The target is an anti-anti-sigma factor family protein from Tolumonas: MKLTGNLDAVQVTQLWPGREELFRQNELDVSSVNKIDSAGVAFLVKWAQACQATNQRLLVQGASPELVQLISLYGVSALFDLASSQ

The starting antibody Fv, numbered sequentially along each chain: VH: QVQLVQSGAEVKKPGSSVKVSCKASGGTINLEGVHWVRQAPGQGLEYLGYISPPKDYTNYNEKFKGRVTITADKSTSTAYMELSSLRSEDTAVYYCAREIGGDDPGPFAYWGQGTMVTVSS VL: DVVMTQSPLSLPVTLGQPASISCRSSQSVQQSNGDNMLYWFQQRPGQSPRRLIYKASNRSSGVPDRFSGSGSGTDFTLKISRVEAEDVGVYYCMQVYQLPLTFGQGTKLEIK

Predicted structure:
Amino acid sequence: MKLTGNLDAVQVTQLWPGREELFRQNELDVSSVNKIDSAGVAFLVKWAQACQATNQRLLVQGASPELVQLISLYGVSALFDLASSQ
Amino acid sequence: QVQLVQSGAEVKKPGSSVKVSCKASGGTINLEGVHWVRQAPGQGLEYLGYISPPKDYTNYNEKFKGRVTITADKSTSTAYMELSSLRSEDTAVYYCAREIGGDDPGPFAYWGQGTMVTVSS
Amino acid sequence: DVVMTQSPLSLPVTLGQPASISCRSSQSVQQSNGDNMLYWFQQRPGQSPRRLIYKASNRSSGVPDRFSGSGSGTDFTLKISRVEAEDVGVYYCMQVYQLPLTFGQGTKLEIK
């Protein structure tokens, strides 16, 4: 699954109704995400929890150094398998 | 420099509860991820859980199943850890530790001074 | 849970000599981006723990350069190139790869 634009409250609200199908995927490409806020991080946490319920880790591909630092700042890095933006 | 100041030592009876506070001063006004760890006298470190800013997400070590509750008050930059149904083996120093971005990233960059909780009959 | 095993548990060292502490995890703690989610802490007598090393090999601010970390996957080492009197204390490794976060048993460093 690939996300683009800003992963914020607006996009989270748009994605939320379809989340059951979306959260069955355990690979997520964020290389084209421009900005992410706390609503976006909360959405990724919910996704990781859904993957964990089926004994999978969410692989986050294309995570910028800034996104990696933000995830670490919120203390949620242990929920994700992070892959670099290349 | 960010400082974490914890509440003072407590003496408790078995079966009661304790609530330890951890106030952040300096640095940001938002409470970042706050972890809680304890250390029984002469023993190693044991992880309790944490709270994170996105929707006050919490995660607890299952060892403490239902006895630990971690909360935060962002307006006062204070996190709290409550342990219920206390037993003598809960006697320990309780630490909070905080994540910081920037020059010194990642969890456990800063630790509180510790709060001694003694459980005795 | 990821089990963290430290060796040795007691480490008497002669002042000015090197020291080495091993930490082994029961599973890989390396993320797909190559980051090893393994941290080292020092606890001096009567003090709170202090982070020495983050992500296996990065020194935290204010940590002397005689401390270094290495390793990947499941095998990690903390080295002190020349032990000083102030280095007395207990050293812990910790994995921050998956919940619950877990510590090694600790290594007590003492001067002979």

All structures and outcomes here were predicted rather than measured, and real binding may differ.

The first variant combined VH Glu32→Tyr and VH Lys55→Leu. The glutamate had rested against target Leu73, and the lysine against target Ala42. The pair was expected to give a stronger binder and became the running best. VH Tyr32 kept the Leu73 contact, while VH Leu55 reached target Ser38, Val41, Ala42, Tyr74 and Val76. Leucine plausibly suited this mostly nonpolar patch better than lysine, although neither mutation was tested alone.

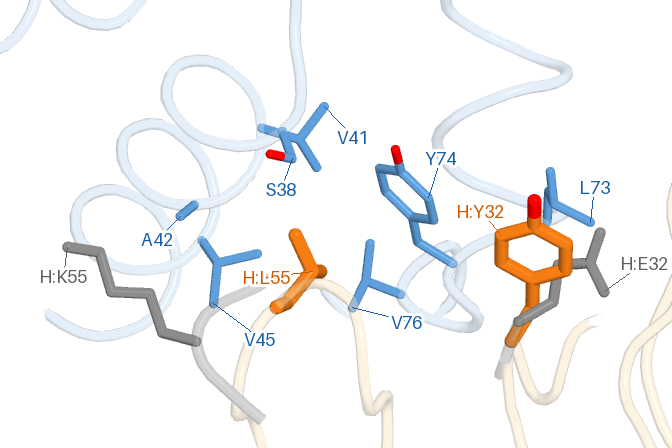
VH Lys55→Leu and Glu32→Tyr near target Val41, Ala42, Leu73, Tyr74 and Val76, with old side chains gray, new ones orange and target residues blue. Only one of the repeated predictions is pictured each time, with dashes for its possible hydrogen bonds; the discussion ignores those that don't recur across predictions.

Next came VH Leu31→Asn with VL Gln98→Tyr. The leucine had no consistent target contact, and the glutamine only grazed target Arg57 and Ala78. This variant scored above the running best, and both mutations were kept. VL Tyr98 lay against Arg57, and neighboring VL Tyr97 gained a hydrogen bond to target Asp81. Aromatic rings pair well with arginine, but the gain could not be assigned to either mutation.

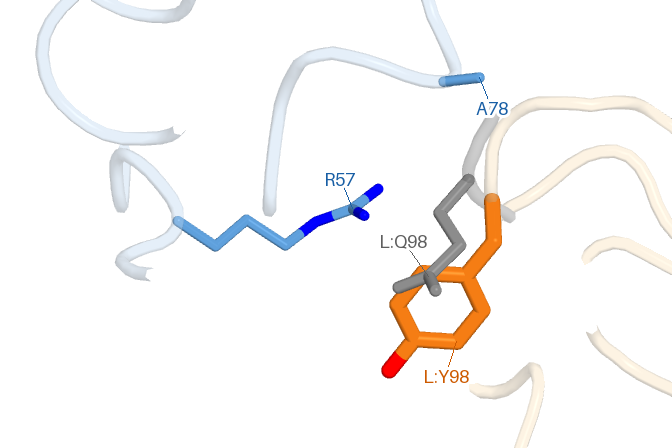
VL Gln98→Tyr with target Arg57 and Ala78.

VH Gly106→Phe was paired with VL Gln31→Leu. The glycine had brushed target Ser72, while the glutamine packed against target Leu82 and hydrogen-bonded to its backbone. By the model, this variant was far less likely to bind, and it could not be placed reliably on the target. Leucine's side chain could not have made that hydrogen bond, and phenylalanine may have crowded CDR-H3.

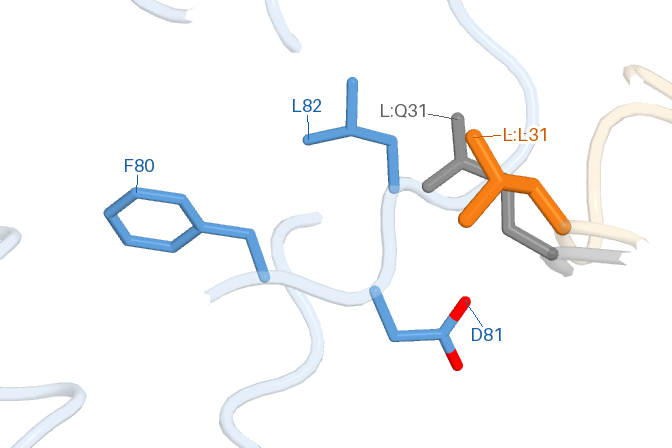
VL Gln31→Leu, overlaid on the earlier design's pose, with target Phe80, Asp81 and Leu82.

VH Asn31→Tyr changed a residue that only skimmed target Leu73 and Tyr74. The mutation was computed to be unfavorable and was dropped. Despite its size, tyrosine made the same marginal contacts, so these did not explain the loss.

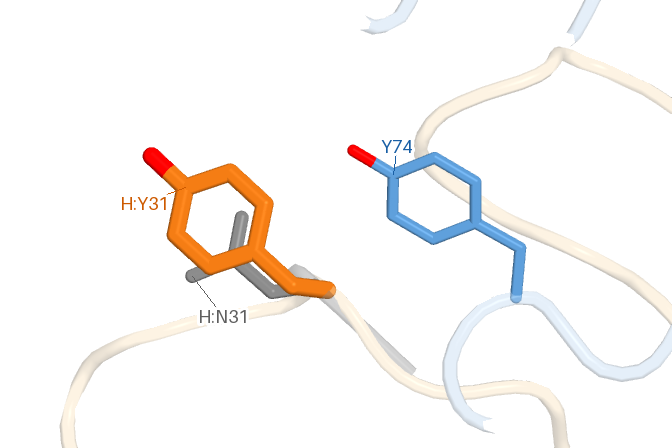
VH Asn31→Tyr with target Tyr74.

VL Val96→Gly removed a CDR-L3 side chain at a position just within reach of target Ala78. The result was expected to be a stronger binder and was carried forward. Glycine was equally peripheral, leaving no direct explanation, though extra room or backbone freedom may have helped the loop settle.

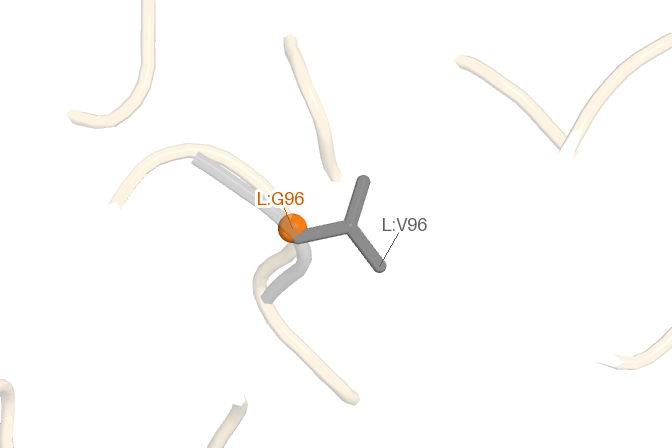
VL Val96→Gly, with no target residue close enough to be drawn.

VH Asn31→Asp and VH Gly106→Asp altered two lightly engaged positions, the first beside target Leu73 and Tyr74 and the second beside target Ser72. Together they scored below the running best. Both aspartates stayed marginal. Elsewhere, VH Gly102 gained a backbone hydrogen bond to target Gln69, and VH Pro105 gained packing against Gln69 and a backbone hydrogen bond to Ser72, while VH Glu99 lost contact with target Gly75. That loss, or the cost of two extra negative charges, may have outweighed the new bonds.

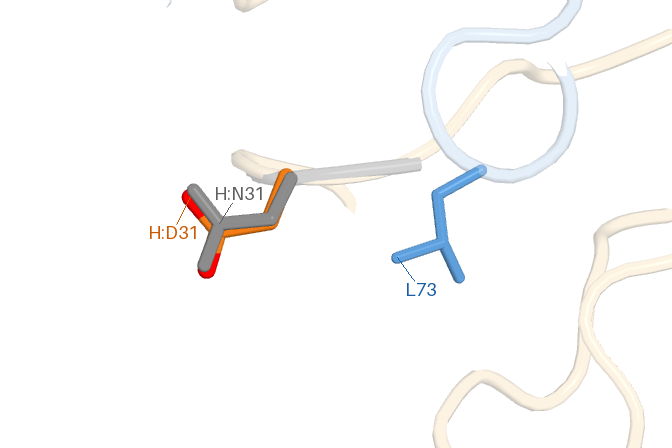
VH Asn31→Asp with target Leu73.

VH Glu99→Gln neutralized a CDR-H3 residue lying against target Leu73 and Gly75. It scored about level with the running best, so glutamate stayed. Glutamine preserved both contacts and added a hydrogen bond to the backbone of target Ser72. The charge therefore seemed dispensable, and the extra bond brought no evident benefit.

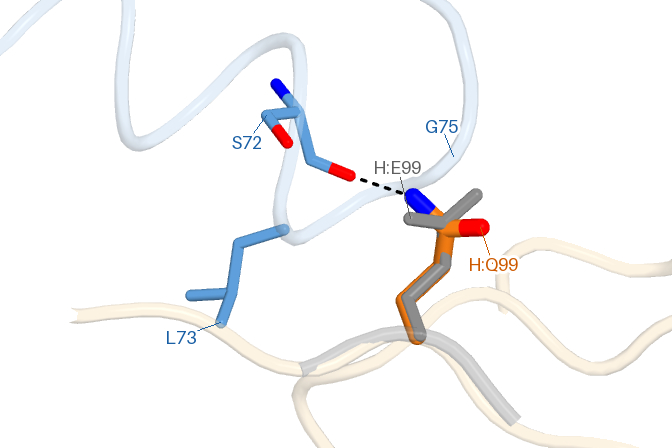
VH Glu99→Gln with target Ser72, Leu73 and Gly75.

Another variant joined VH Gly33→Val to VH Ser52→Trp. The glycine had formed a backbone-to-backbone hydrogen bond with target Leu73, and the serine had bonded to the backbone of target Tyr74. The combination was computed to be strongly unfavorable, and no dependable complex emerged. Both bonds required a close approach, which either larger side chain could have obstructed.

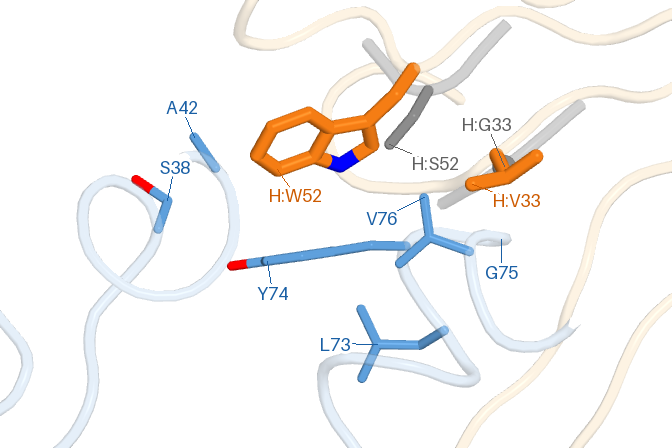
VH Ser52→Trp and Gly33→Val, overlaid on the earlier design's pose, near target Leu73, Tyr74, Gly75 and Val76.

VH Asn31→Asp then reappeared alongside the reversion VL Tyr98→Gln. The asparagine had grazed target Leu73 and Tyr74, and the tyrosine had leaned on target Arg57. By the model, binding was about as likely as before, and neither mutation was kept. VH Asp31 remained peripheral, and VL Gln98 only brushed target Arg57 and Ala78. VL Tyr97 lost its bond to target Asp81, while VL Gln31 traded packing against target Leu82 for a hydrogen bond to the target's Phe80 backbone. Unless the mutations offset each other, neither replaced residue was essential here.

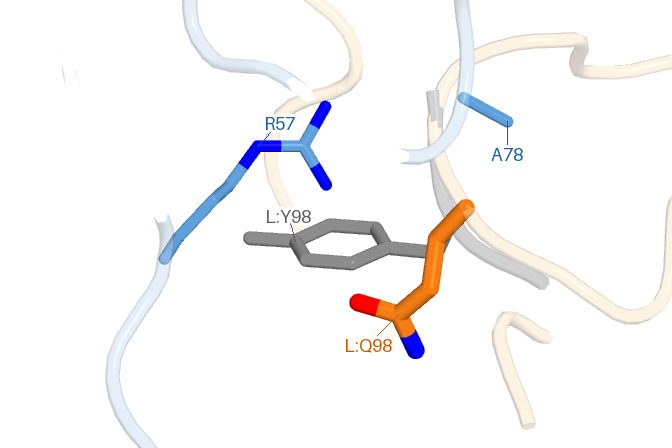
VL Tyr98→Gln with target Arg57 and Ala78.

VH Gly101→Gln came with VL Tyr98→Trp. The glycine had sat at the fringe of target Gln69 and Leu73, and the tyrosine against target Arg57. The pair was computed to be roughly neutral, leaving the running best unchanged. VH Gln101 now packed against Leu73, but VL Trp98 hardly reached Arg57, so a small gain and a small loss may have canceled.

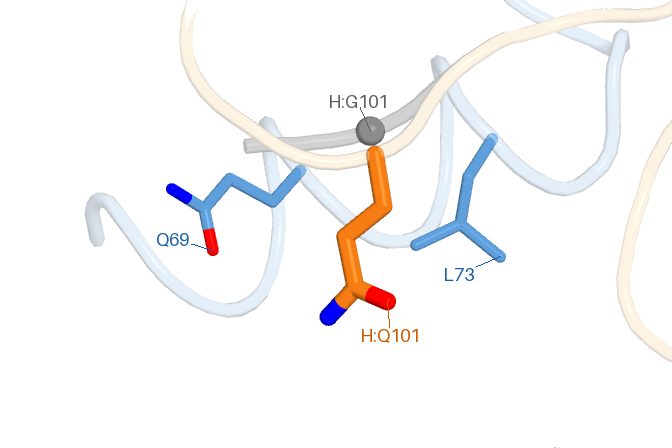
VH Gly101→Gln with target Gln69 and Leu73.

VH Gly33→Leu, on its own, added a side chain where the backbone had bonded to that of target Leu73. This variant was expected to be a much weaker binder, and the model found no convincing way to seat it. With no second mutation involved, the loss belonged to this position, which probably lacked room for leucine or needed a backbone shape that favored glycine.

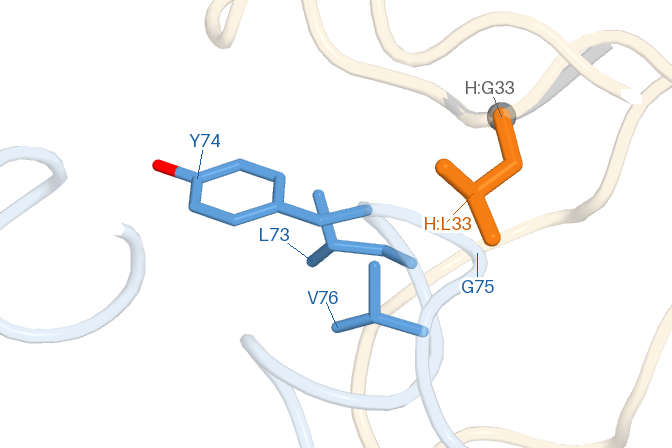
VH Gly33→Leu, overlaid on the earlier design's pose, with target Leu73, Tyr74, Gly75 and Val76.

VH Gly33→Glu and VH Leu55→His changed both that backbone partner of target Leu73 and the leucine covering the patch around target Val41, Ala42 and Val76. The variant scored far below the running best, with its placement uncertain. Losing the glycine may have been enough, given the preceding result, so the effect of the more polar histidine remained unknown.

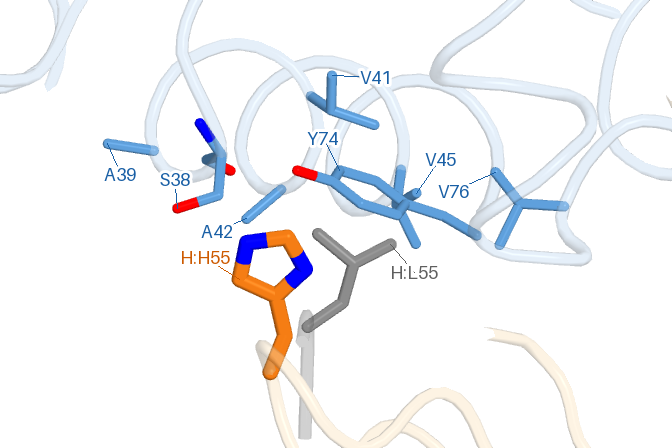
VH Leu55→His, overlaid on the earlier design's pose, near target Val41, Ala42, Tyr74 and Val76.

VH Leu55→Asn was tried with VL Tyr97→Phe. The leucine had covered the same nonpolar patch. The tyrosine had packed against target Arg57, bonded to it through its own backbone, and hydrogen-bonded to target Asp81. The model rated binding far less likely and gave no trustworthy arrangement of the complex. Asparagine was probably a poor match for the patch, and phenylalanine lacked the hydroxyl for Asp81, so either could have contributed.

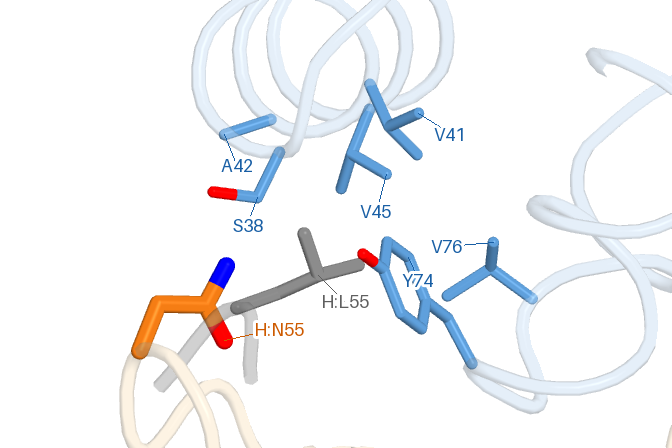
VH Leu55→Asn, overlaid on the earlier design's pose, near target Val41, Ala42, Tyr74 and Val76.

VH Glu99→Asp shortened the side chain resting on target Leu73 and Gly75 while preserving its charge. A weaker binder was expected from this change. Aspartate lost Leu73 and only skimmed target Ser72 and Gly75. Since glutamine had been tolerated, reach appeared to matter more here than charge.

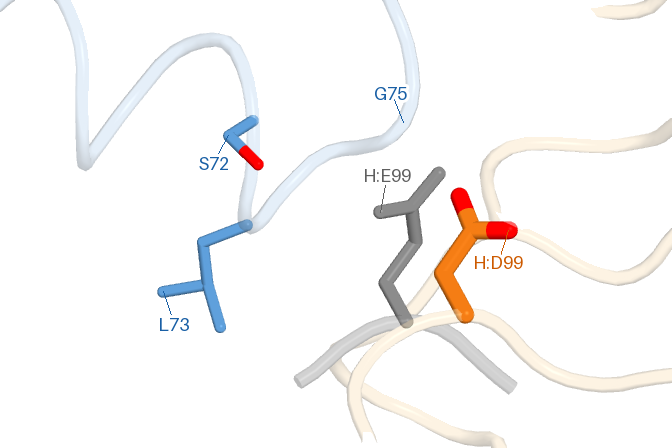
VH Glu99→Asp with target Ser72, Leu73 and Gly75.

VH Tyr57→Lys and VL Ser32→Arg introduced two positive charges. The tyrosine had lain across target Val45, Gln49, Val76 and Leu79. The serine had hydrogen-bonded to target Asp81 through both side chain and backbone, paired with the backbone of target Leu82, and touched target Ala83. This variant scored far below the running best. VH Lys57 lost the ring's packing and sat near the like charge of target Lys46, while VL Arg32 rested on target Leu59 and Asp81 without the serine's bonds. VH Tyr50 also lost its hydrogen bond and packing with target Gly75. Disruption at both sites probably contributed.

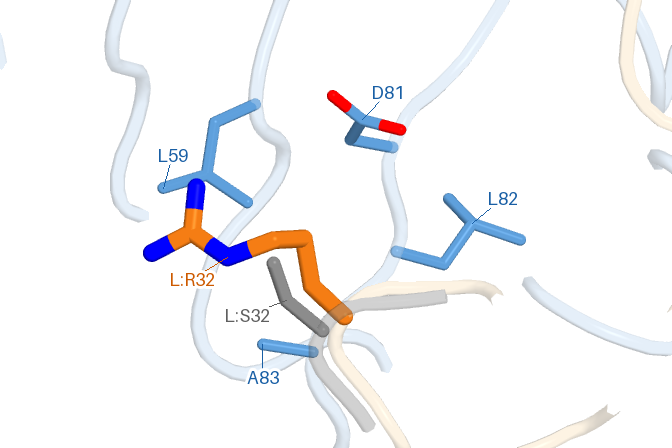
VL Ser32→Arg with target Leu59, Asp81, Leu82 and Ala83.

VH Leu55→Phe was combined with VL Tyr97→Leu. The leucine had contacted target Ser38, Val41, Ala42, Tyr74 and Val76, and the tyrosine had engaged target Arg57 and Asp81. The pair was computed to be highly unfavorable. VH Phe55 gained target Val45 but lost Ser38 and Val76, and VL Leu97 retained only the backbone bond to Arg57. Packing also disappeared between VH Tyr50 and target Val76, VH Glu99 and target Leu73, and VL Leu99 and target Leu79. The altered shapes may have loosened the wider interface, though neither mutation's share could be isolated.

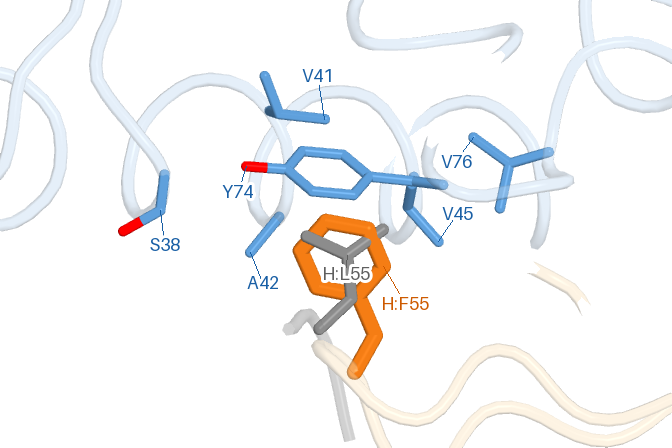
VH Leu55→Phe with target Ser38, Val41, Ala42, Val45, Tyr74 and Val76.

The best design overall carried VH Leu31→Asn, Glu32→Tyr and Lys55→Leu, together with VL Val96→Gly and Gln98→Tyr. It was expected to be a much stronger binder than the start, and its interface was modelled with confidence.

Its sequence: VH: QVQLVQSGAEVKKPGSSVKVSCKASGGTINNYGVHWVRQAPGQGLEYLGYISPPLDYTNYNEKFKGRVTITADKSTSTAYMELSSLRSEDTAVYYCAREIGGDDPGPFAYWGQGTMVTVSS VL: DVVMTQSPLSLPVTLGQPASISCRSSQSVQQSNGDNMLYWFQQRPGQSPRRLIYKASNRSSGVPDRFSGSGSGTDFTLKISRVEAEDVGVYYCMQGYYLPLTFGQGTKLEIK

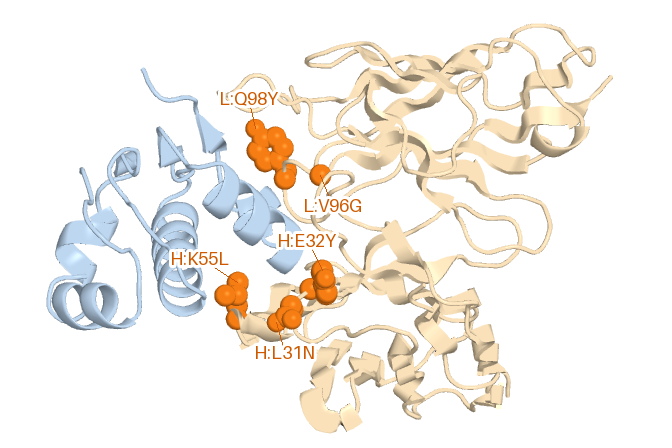
The whole final complex, with the target pale blue, the binder pale orange and side chains that differ from the start as orange spheres.

Against this target, the predictions favored a close fit to the backbone from Leu73 to Gly75, with hydrogen bonds from VH Gly33, Ser52 and Tyr50. Beside it, they favored a side chain with the reach of glutamate or glutamine at VH 99. The target's nonpolar surface around Val41, Val45 and Val76 was best covered by leucine at VH 55 and tyrosine at VH 57.

In VL, the favored arrangement had polar Gln31, Ser32 and Asn33 bonding along target Asp81 and Leu82, Tyr97 bridging target Arg57 and Asp81, and Leu99 covering target Ala78 and Leu79. Glycine was preferred to valine at VL 96, while VL 98 appeared more forgiving.

The predictions argued most directly against bulk at VH 33, tyrosine at VH 31 and a shorter side chain at VH 99. With less certainty, because the mutations came in pairs, they also disfavored polar or aromatic replacements at VH 55, positive charge near target Lys46, larger residues at VH 52 or 106, and loss of the hydrogen-bonding side chains at VL 31, 32 and 97.